# Substitutions in a minibinder against the QdtA cupin domain protein

The target was the sugar 3,4-ketoisomerase QdtA cupin domain-containing protein from the Microgenomates group.

Target sequence: MKKSMGKTTSFDPEKFKDIRLQIQSVWSDPTIQGVYVKKLKTLADGRGDLTEIWSLKWEDKNILKPEHIYYNLTDKDITKGWHWHEKTFSQFVCLAGKMQIVLIDLRKESRSFGHVNQFIASSKNPLFIKIPPVVLKGWKALEENSIIINLLSSPDTSDNFKISTQTLLTDIWQPKSEW

Starting binder sequence: MRRRSRFRRREDLFLFALEFFFDRLEERRERGDDDEADVEEIGEEIVEELKEFDPSVSDDDAEEIRDAVLRLYRAAR

A model of the two together, with the target as the first chain:
Amino acid sequence: MKKSMGKTTSFDPEKFKDIRLQIQSVWSDPTIQGVYVKKLKTLADGRGDLTEIWSLKWEDKNILKPEHIYYNLTDKDITKGWHWHEKTFSQFVCLAGKMQIVLIDLRKESRSFGHVNQFIASSKNPLFIKIPPVVLKGWKALEENSIIINLLSSPDTSDNFKISTQTLLTDIWQPKSEW
Amino acid sequence: MRRRSRFRRREDLFLFALEFFFDRLEERRERGDDDEADVEEIGEEIVEELKEFDPSVSDDDAEEIRDAVLRLYRAAR
């Protein structure tokens, strides 16, 4: 029979403020372990442009072969998240409009525990963002008709979970007057 | 007394629960007690601690926070 030990410890909120979220600017390189960002190349001519978003011909070892693909349209000023997959990598590209993308690392054993990475991605700044499992991801549409495609590493979509965007970093989505 | 935004207080509750969970888990690991039954017991302790810390938190909110903490931990193992 196990003995209960929880009764002798007095919990003090002031003592338990060891977790500090370290928020990176949108201009910083990613610091979260396993996050990888590639700036995509756009080829333009007099008729328009073309941006490859994934190719088996790419020799980038960081990028995973997609096994499941969908896109998500988010209305202007709407925030979605915090989402994560238990076992599946997500690989985001903003196909249209403009998105603020925010990642939070709360993996206890991660070297980047507590890190928050931010990106401004758009059809004019096409970023390929690889996001490991368990890393929390959220996004806010900054323009009308903003679209993210997700190139997932697994066809199993049952491992997607979320907590409300009201749970963490509610200020990160607002225009900033100071940090 | 200044009113905190509901969102900022909710973040404090979540981070509080996460720190509490890690603290209790480490304590149990020192005794060799870190199986799923122990994880579930710490989860119930989270609900109690949240309501003691902030008596205005609803049962639904406390349970949602507990579930988020446990789910995040299990996913990260």

Every structure and binding effect described here is a computational prediction, not a measurement.

## Trial 1: F7L and A75G

Binder Phe7, in helix 1, had no steady target contact, while Ala75, in helix 3, rested against target Trp84, Glu86 and Val134. Swapped into the starting design, F7L and A75G boosted predicted binding, and both were kept.

The pose shifted, and Gly75 formed a backbone hydrogen bond to target Trp84, while Leu7 found no steady partner. Removing the methyl group may have let the backbone approach more closely.

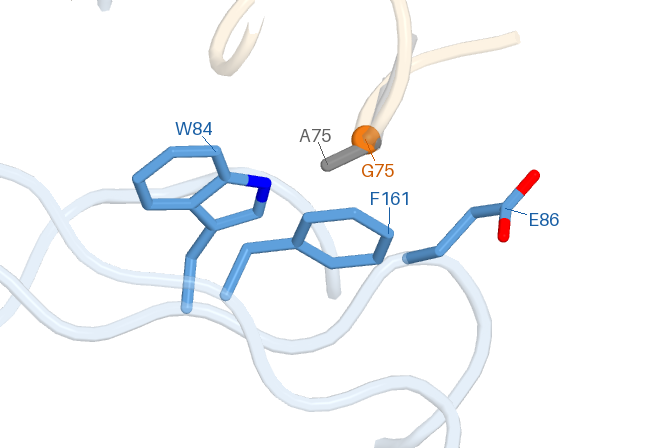
A75G near target Trp84, Glu86 and Phe161, with the old binder overlaid on the new pose (old side chain gray, new orange, target blue). In every panel, a dashed line is a polar contact in that particular model; the text follows the consensus of the predictions, so the two can differ.

## Trial 2: F14Y and E26L

In helix 1, binder Phe14 lay against target Leu106, Ile163, Thr167 and Leu168, and Glu26 grazed target Lys108. Predicted binding under F14Y and E26L was severely impaired.

No reliable pose emerged. Tyrosine's hydroxyl may have been hard to bury in this largely nonpolar patch, though removing the acid beside Lys108 could also have mattered.

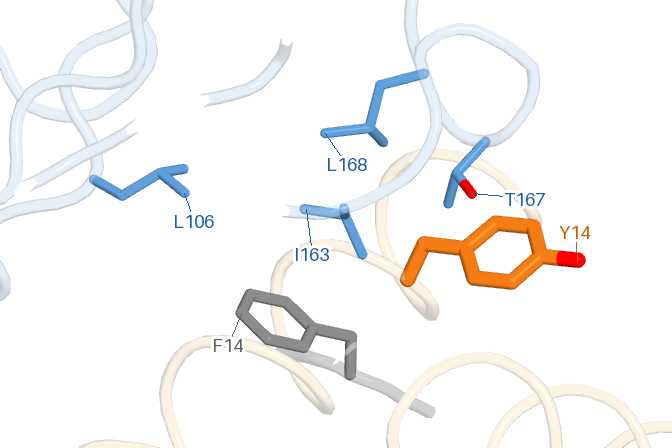
F14Y with target Leu106, Ile163, Thr167 and Leu168.

## Trial 3: F14S and F53L

Binder Phe14 occupied that same patch, and Phe53, in helix 2, touched target Phe11. With F14S and F53L, modelled binding suffered badly.

The binder could not be placed with confidence. Small, polar serine probably left the patch uncovered, but the loss of the ring at position 53 may have contributed.

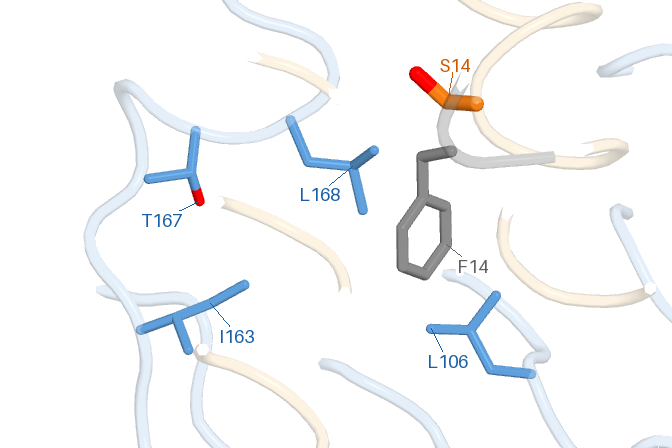
F14S with target Leu106, Ile163, Thr167 and Leu168.

## Trial 4: E11M and E49H

Binder Glu11, in helix 1, leaned on target Leu168 and hydrogen-bonded to the Leu169 backbone. Glu49, in helix 2, brushed target Thr9. E11M and E49H were predicted to make the design bind far worse.

The pose became uncertain. A long nonpolar side chain may fit poorly beside that exposed backbone, although histidine could equally have been responsible.

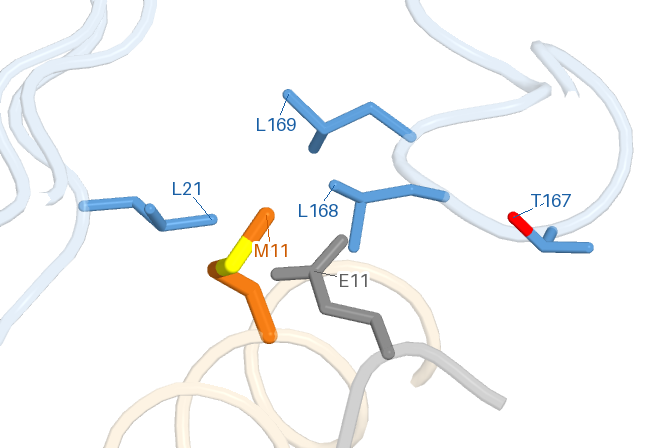
E11M with target Leu21, Thr167, Leu168 and Leu169.

## Trial 5: R6N and R10L

Binder Arg6, in the opening loop, had no steady contact, and Arg10, in helix 1, lay against target Thr167. Once R6N and R10L were introduced, the computed interaction weakened.

The pose moved, leaving Leu10 only skimming target Gln166 and Thr167, and Asn6 unengaged. Binder Leu7 reached target Gln166 and Ala76 reached target Arg107, but binder Leu15 lost target Ile19. Arginine's reach may have suited this polar edge better.

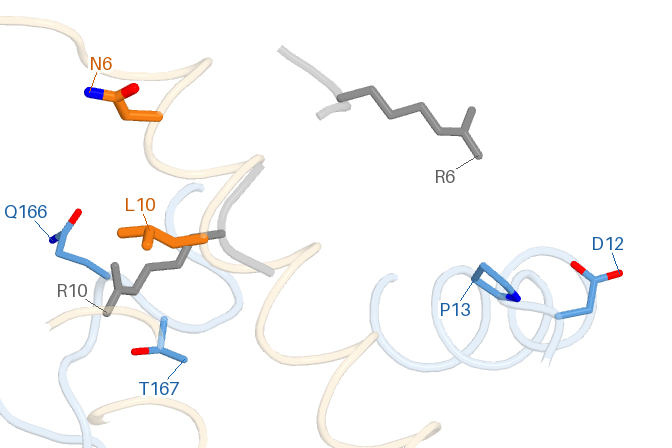
R10L and R6N with target Asp12, Pro13, Gln166 and Thr167.

## Trial 6: E11I and L15F

Binder Glu11 contacted target Leu168 and Leu169, and Leu15, a helical turn away, touched target Ile19. Swapped into the running best, E11I and L15F sharply impaired predicted binding.

No dependable pose remained. Branched isoleucine and the larger phenylalanine could each have crowded the face of helix 1.

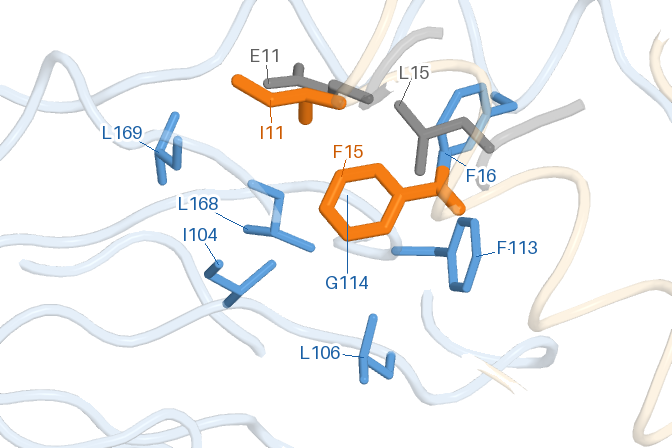
L15F and E11I with target Phe16, Ile104, Leu106, Phe113, Gly114, Leu168 and Leu169.

## Trial 7: L15R and F16Y

Binder Leu15 sat against target Ile19, and binder Phe16 against the target's Phe11 and Phe16. Modelled binding under L15R and F16Y was greatly impaired.

The placement was again unreliable. Both substitutions brought polar groups to nonpolar contacts, which was probably costly. Given the earlier result with phenylalanine, position 15 may also have had little room for anything larger than leucine.

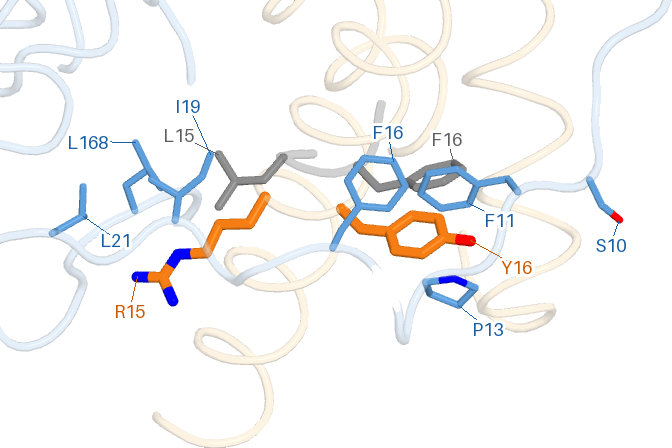
F16Y and L15R with target Ser10, Phe11, Pro13, Phe16, Ile19, Leu21 and Leu168.

## Trial 8: F16L and L18V

Binder Phe16 touched the same target rings, and Leu18, also in helix 1, lay on target Leu106. With F16L and L18V, predicted binding suffered heavily.

Leu16 kept target Phe16 but lost target Phe11. Val18 left target Leu106 and only grazed target Phe113, which binder Phe22 no longer touched. The smaller side chains apparently could not fill the space, even though both were hydrophobic.

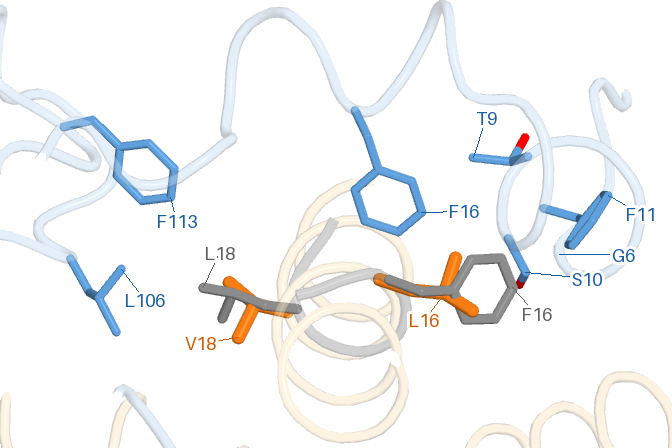
F16L and L18V with target Gly6, Thr9, Ser10, Phe11, Phe16, Leu106 and Phe113.

## Trial 9: S5V and R6D

Binder Ser5 and Arg6, in the opening loop, made no steady contact with the target. S5V and R6D made the design a better predicted binder, and both were carried forward.

Neither new residue engaged the target, so contacts did not explain the gain. Aspartate often stabilizes the start of a helix, which might have helped here.

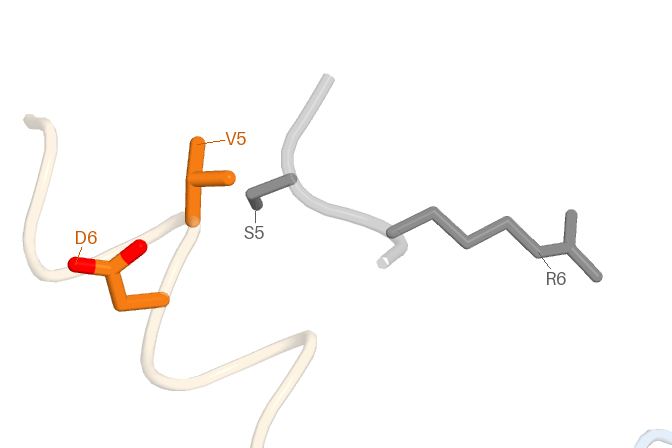
R6D and S5V, with the old binder overlaid on the new pose and no target residue close enough to draw.

## Trial 10: F14Q and R71M

Binder Phe14 lay against target Leu106, Thr167 and Leu168, and Arg71, in helix 3, against target Ile163. Once F14Q and R71M were introduced, the modelled interaction weakened drastically.

No convincing pose was found. Like tyrosine and serine, glutamine was more polar than phenylalanine, suggesting that the patch needed a nonpolar partner. Each had come with a second substitution, however.

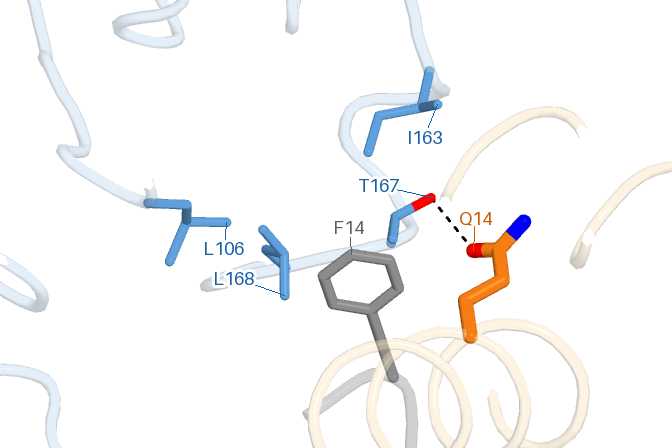
F14Q with target Leu106, Ile163, Thr167 and Leu168.

## Trial 11: E45D and G75A

Binder Glu45, in helix 2, had no steady contact, and Gly75 made its backbone hydrogen bond to target Trp84. Swapped into the running best, E45D and G75A greatly impaired computed binding.

Asp45 brushed target Lys3, and Ala75 touched target Glu86 and Val134 without the hydrogen bond. Binder Arg71 traded target Ile163 for Phe161, binder Leu15 lost target Leu21, and binder Asp23 lost target Phe11. This reinforced the inference from the first trial that a methyl group here held the backbone away from Trp84.

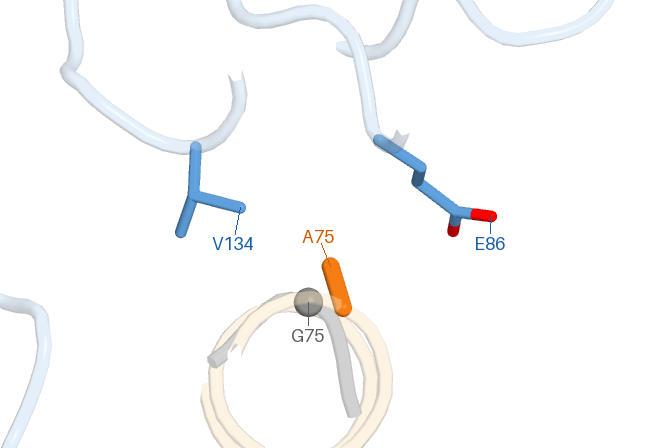
G75A near target Glu86 and Val134, with the old binder overlaid on the new pose.

## Trial 12: F22E and A68L

Binder Phe22, in helix 1, rested on target Lys108 and Phe113, and Ala68, in helix 3, on target Ile163. Predicted binding under F22E and A68L was profoundly impaired.

The pose could not be trusted. Glutamate might pair with lysine but would poorly replace a ring against Phe113, and leucine may have overfilled the space beside Ile163.

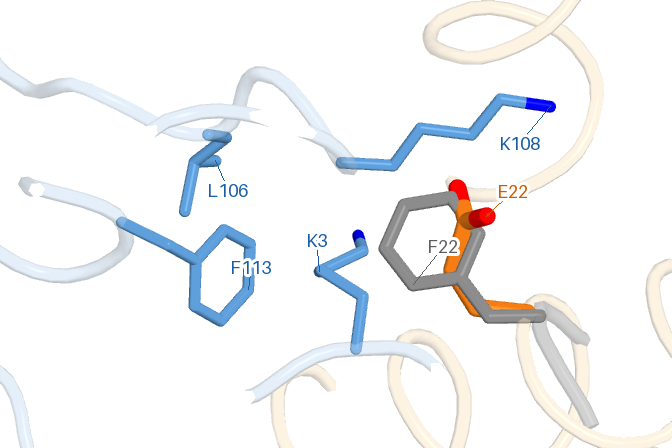
F22E with target Lys3, Leu106, Lys108 and Phe113.

## Trial 13: E11G and E26D

Binder Glu11 hydrogen-bonded to the backbone of target Leu169, and Glu26 now formed a salt bridge with target Lys108. With E11G and E26D, modelled binding improved, and both joined the running best.

Asp26 retained the salt bridge, while Gly11 only skimmed target Thr167 and Leu168. Glutamate's hydrogen bond was therefore dispensable in this design. Methionine and isoleucine may have brought unwelcome bulk to position 11, although the shorter acid at position 26 could also explain this gain.

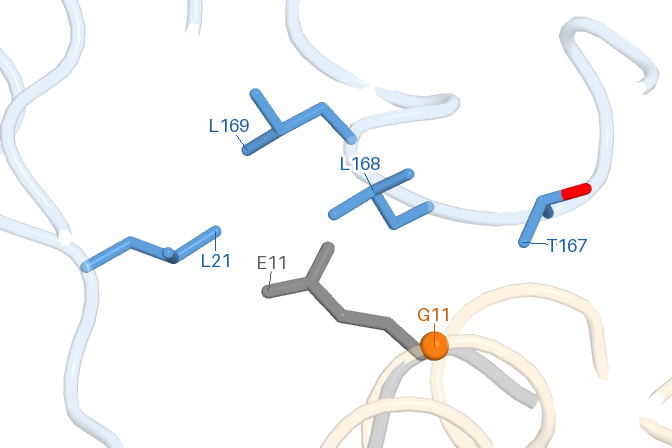
E11G with target Leu21, Thr167, Leu168 and Leu169.

## Trial 14: R4T and D61K

Neither binder Arg4, in the opening loop, nor Asp61, in helix 3, touched the target steadily. R4T and D61K were predicted to make the design bind much worse.

The pose shifted, with Lys61 grazing target Thr167 and Thr4 unengaged. Binder Leu13 and Phe14 gained backbone hydrogen bonds with that threonine, and binder Leu25 met target Lys108. Meanwhile binder Leu7 lost target Gln166 and Thr170, and binder Glu19 lost target Lys17. The contacts did not reveal why these distant substitutions moved the binder.

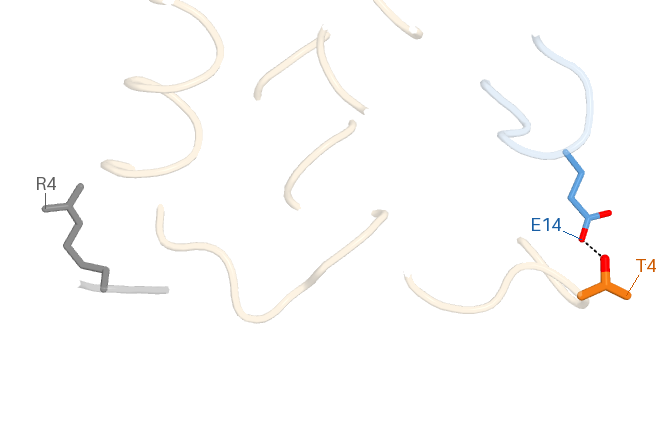
R4T near target Glu14, with the old binder overlaid on the new pose.

## Trial 15: F20V and F22Y

In helix 1, binder Phe20 touched target Phe11, and Phe22 touched target Lys108 and Phe113. Once F20V and F22Y were introduced, the predicted interaction weakened.

Tyr22 kept its partners and added a hydrogen bond to the backbone of target Leu106. Val20 made no steady contact, and binder Glu19 lost its packing and backbone hydrogen bond with target Lys17. Losing the ring at position 20 seemed the likelier cause.

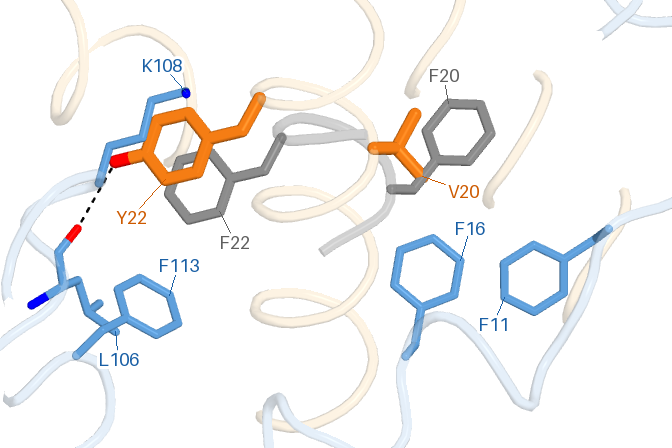
F22Y and F20V with target Phe11, Phe16, Leu106, Lys108 and Phe113.

## The overall best design

The best design came from trial 13 and carried S5V, R6D, F7L, E11G, E26D and A75G. It was predicted to bind far better than the starting design, with a confidently modelled interface.

Final binder sequence: MRRRVDLRRRGDLFLFALEFFFDRLDERRERGDDDEADVEEIGEEIVEELKEFDPSVSDDDAEEIRDAVLRLYRGAR

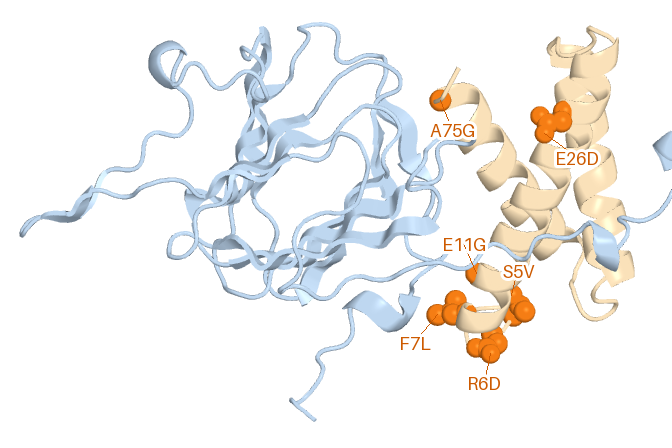
The whole final complex, with the target pale blue, the binder pale orange and side chains that differ from the start as orange spheres.

## What this target wants from a binder

Substitutions came in pairs, so each preference is an inference. The predictions favor a well-fitted hydrophobic face on binder helix 1. It needs phenylalanine at 14 for target Leu106, Ile163 and Leu168, and leucines at 15 and 18 for target Ile19, Leu21 and Leu106. It also needs phenylalanines at 16 and 20 for target Phe11, and an aromatic ring at 22 for target Lys108 and Phe113.

Around that core, they favor an acid at binder position 26 for target Lys108, and binder Glu19 reaching the backbone of target Lys17 and Asp18. Small residues suit the close approaches: glycine at 11, alanine at 68 beside target Ile163, and glycine at 75 against target Trp84.

The predictions argue against shrinking the hydrophobic anchors, placing polar groups at 14, 15 or 16, and adding bulk at the close approaches. Residues outside the interface also deserve care, since changing them moved predicted binding in both directions.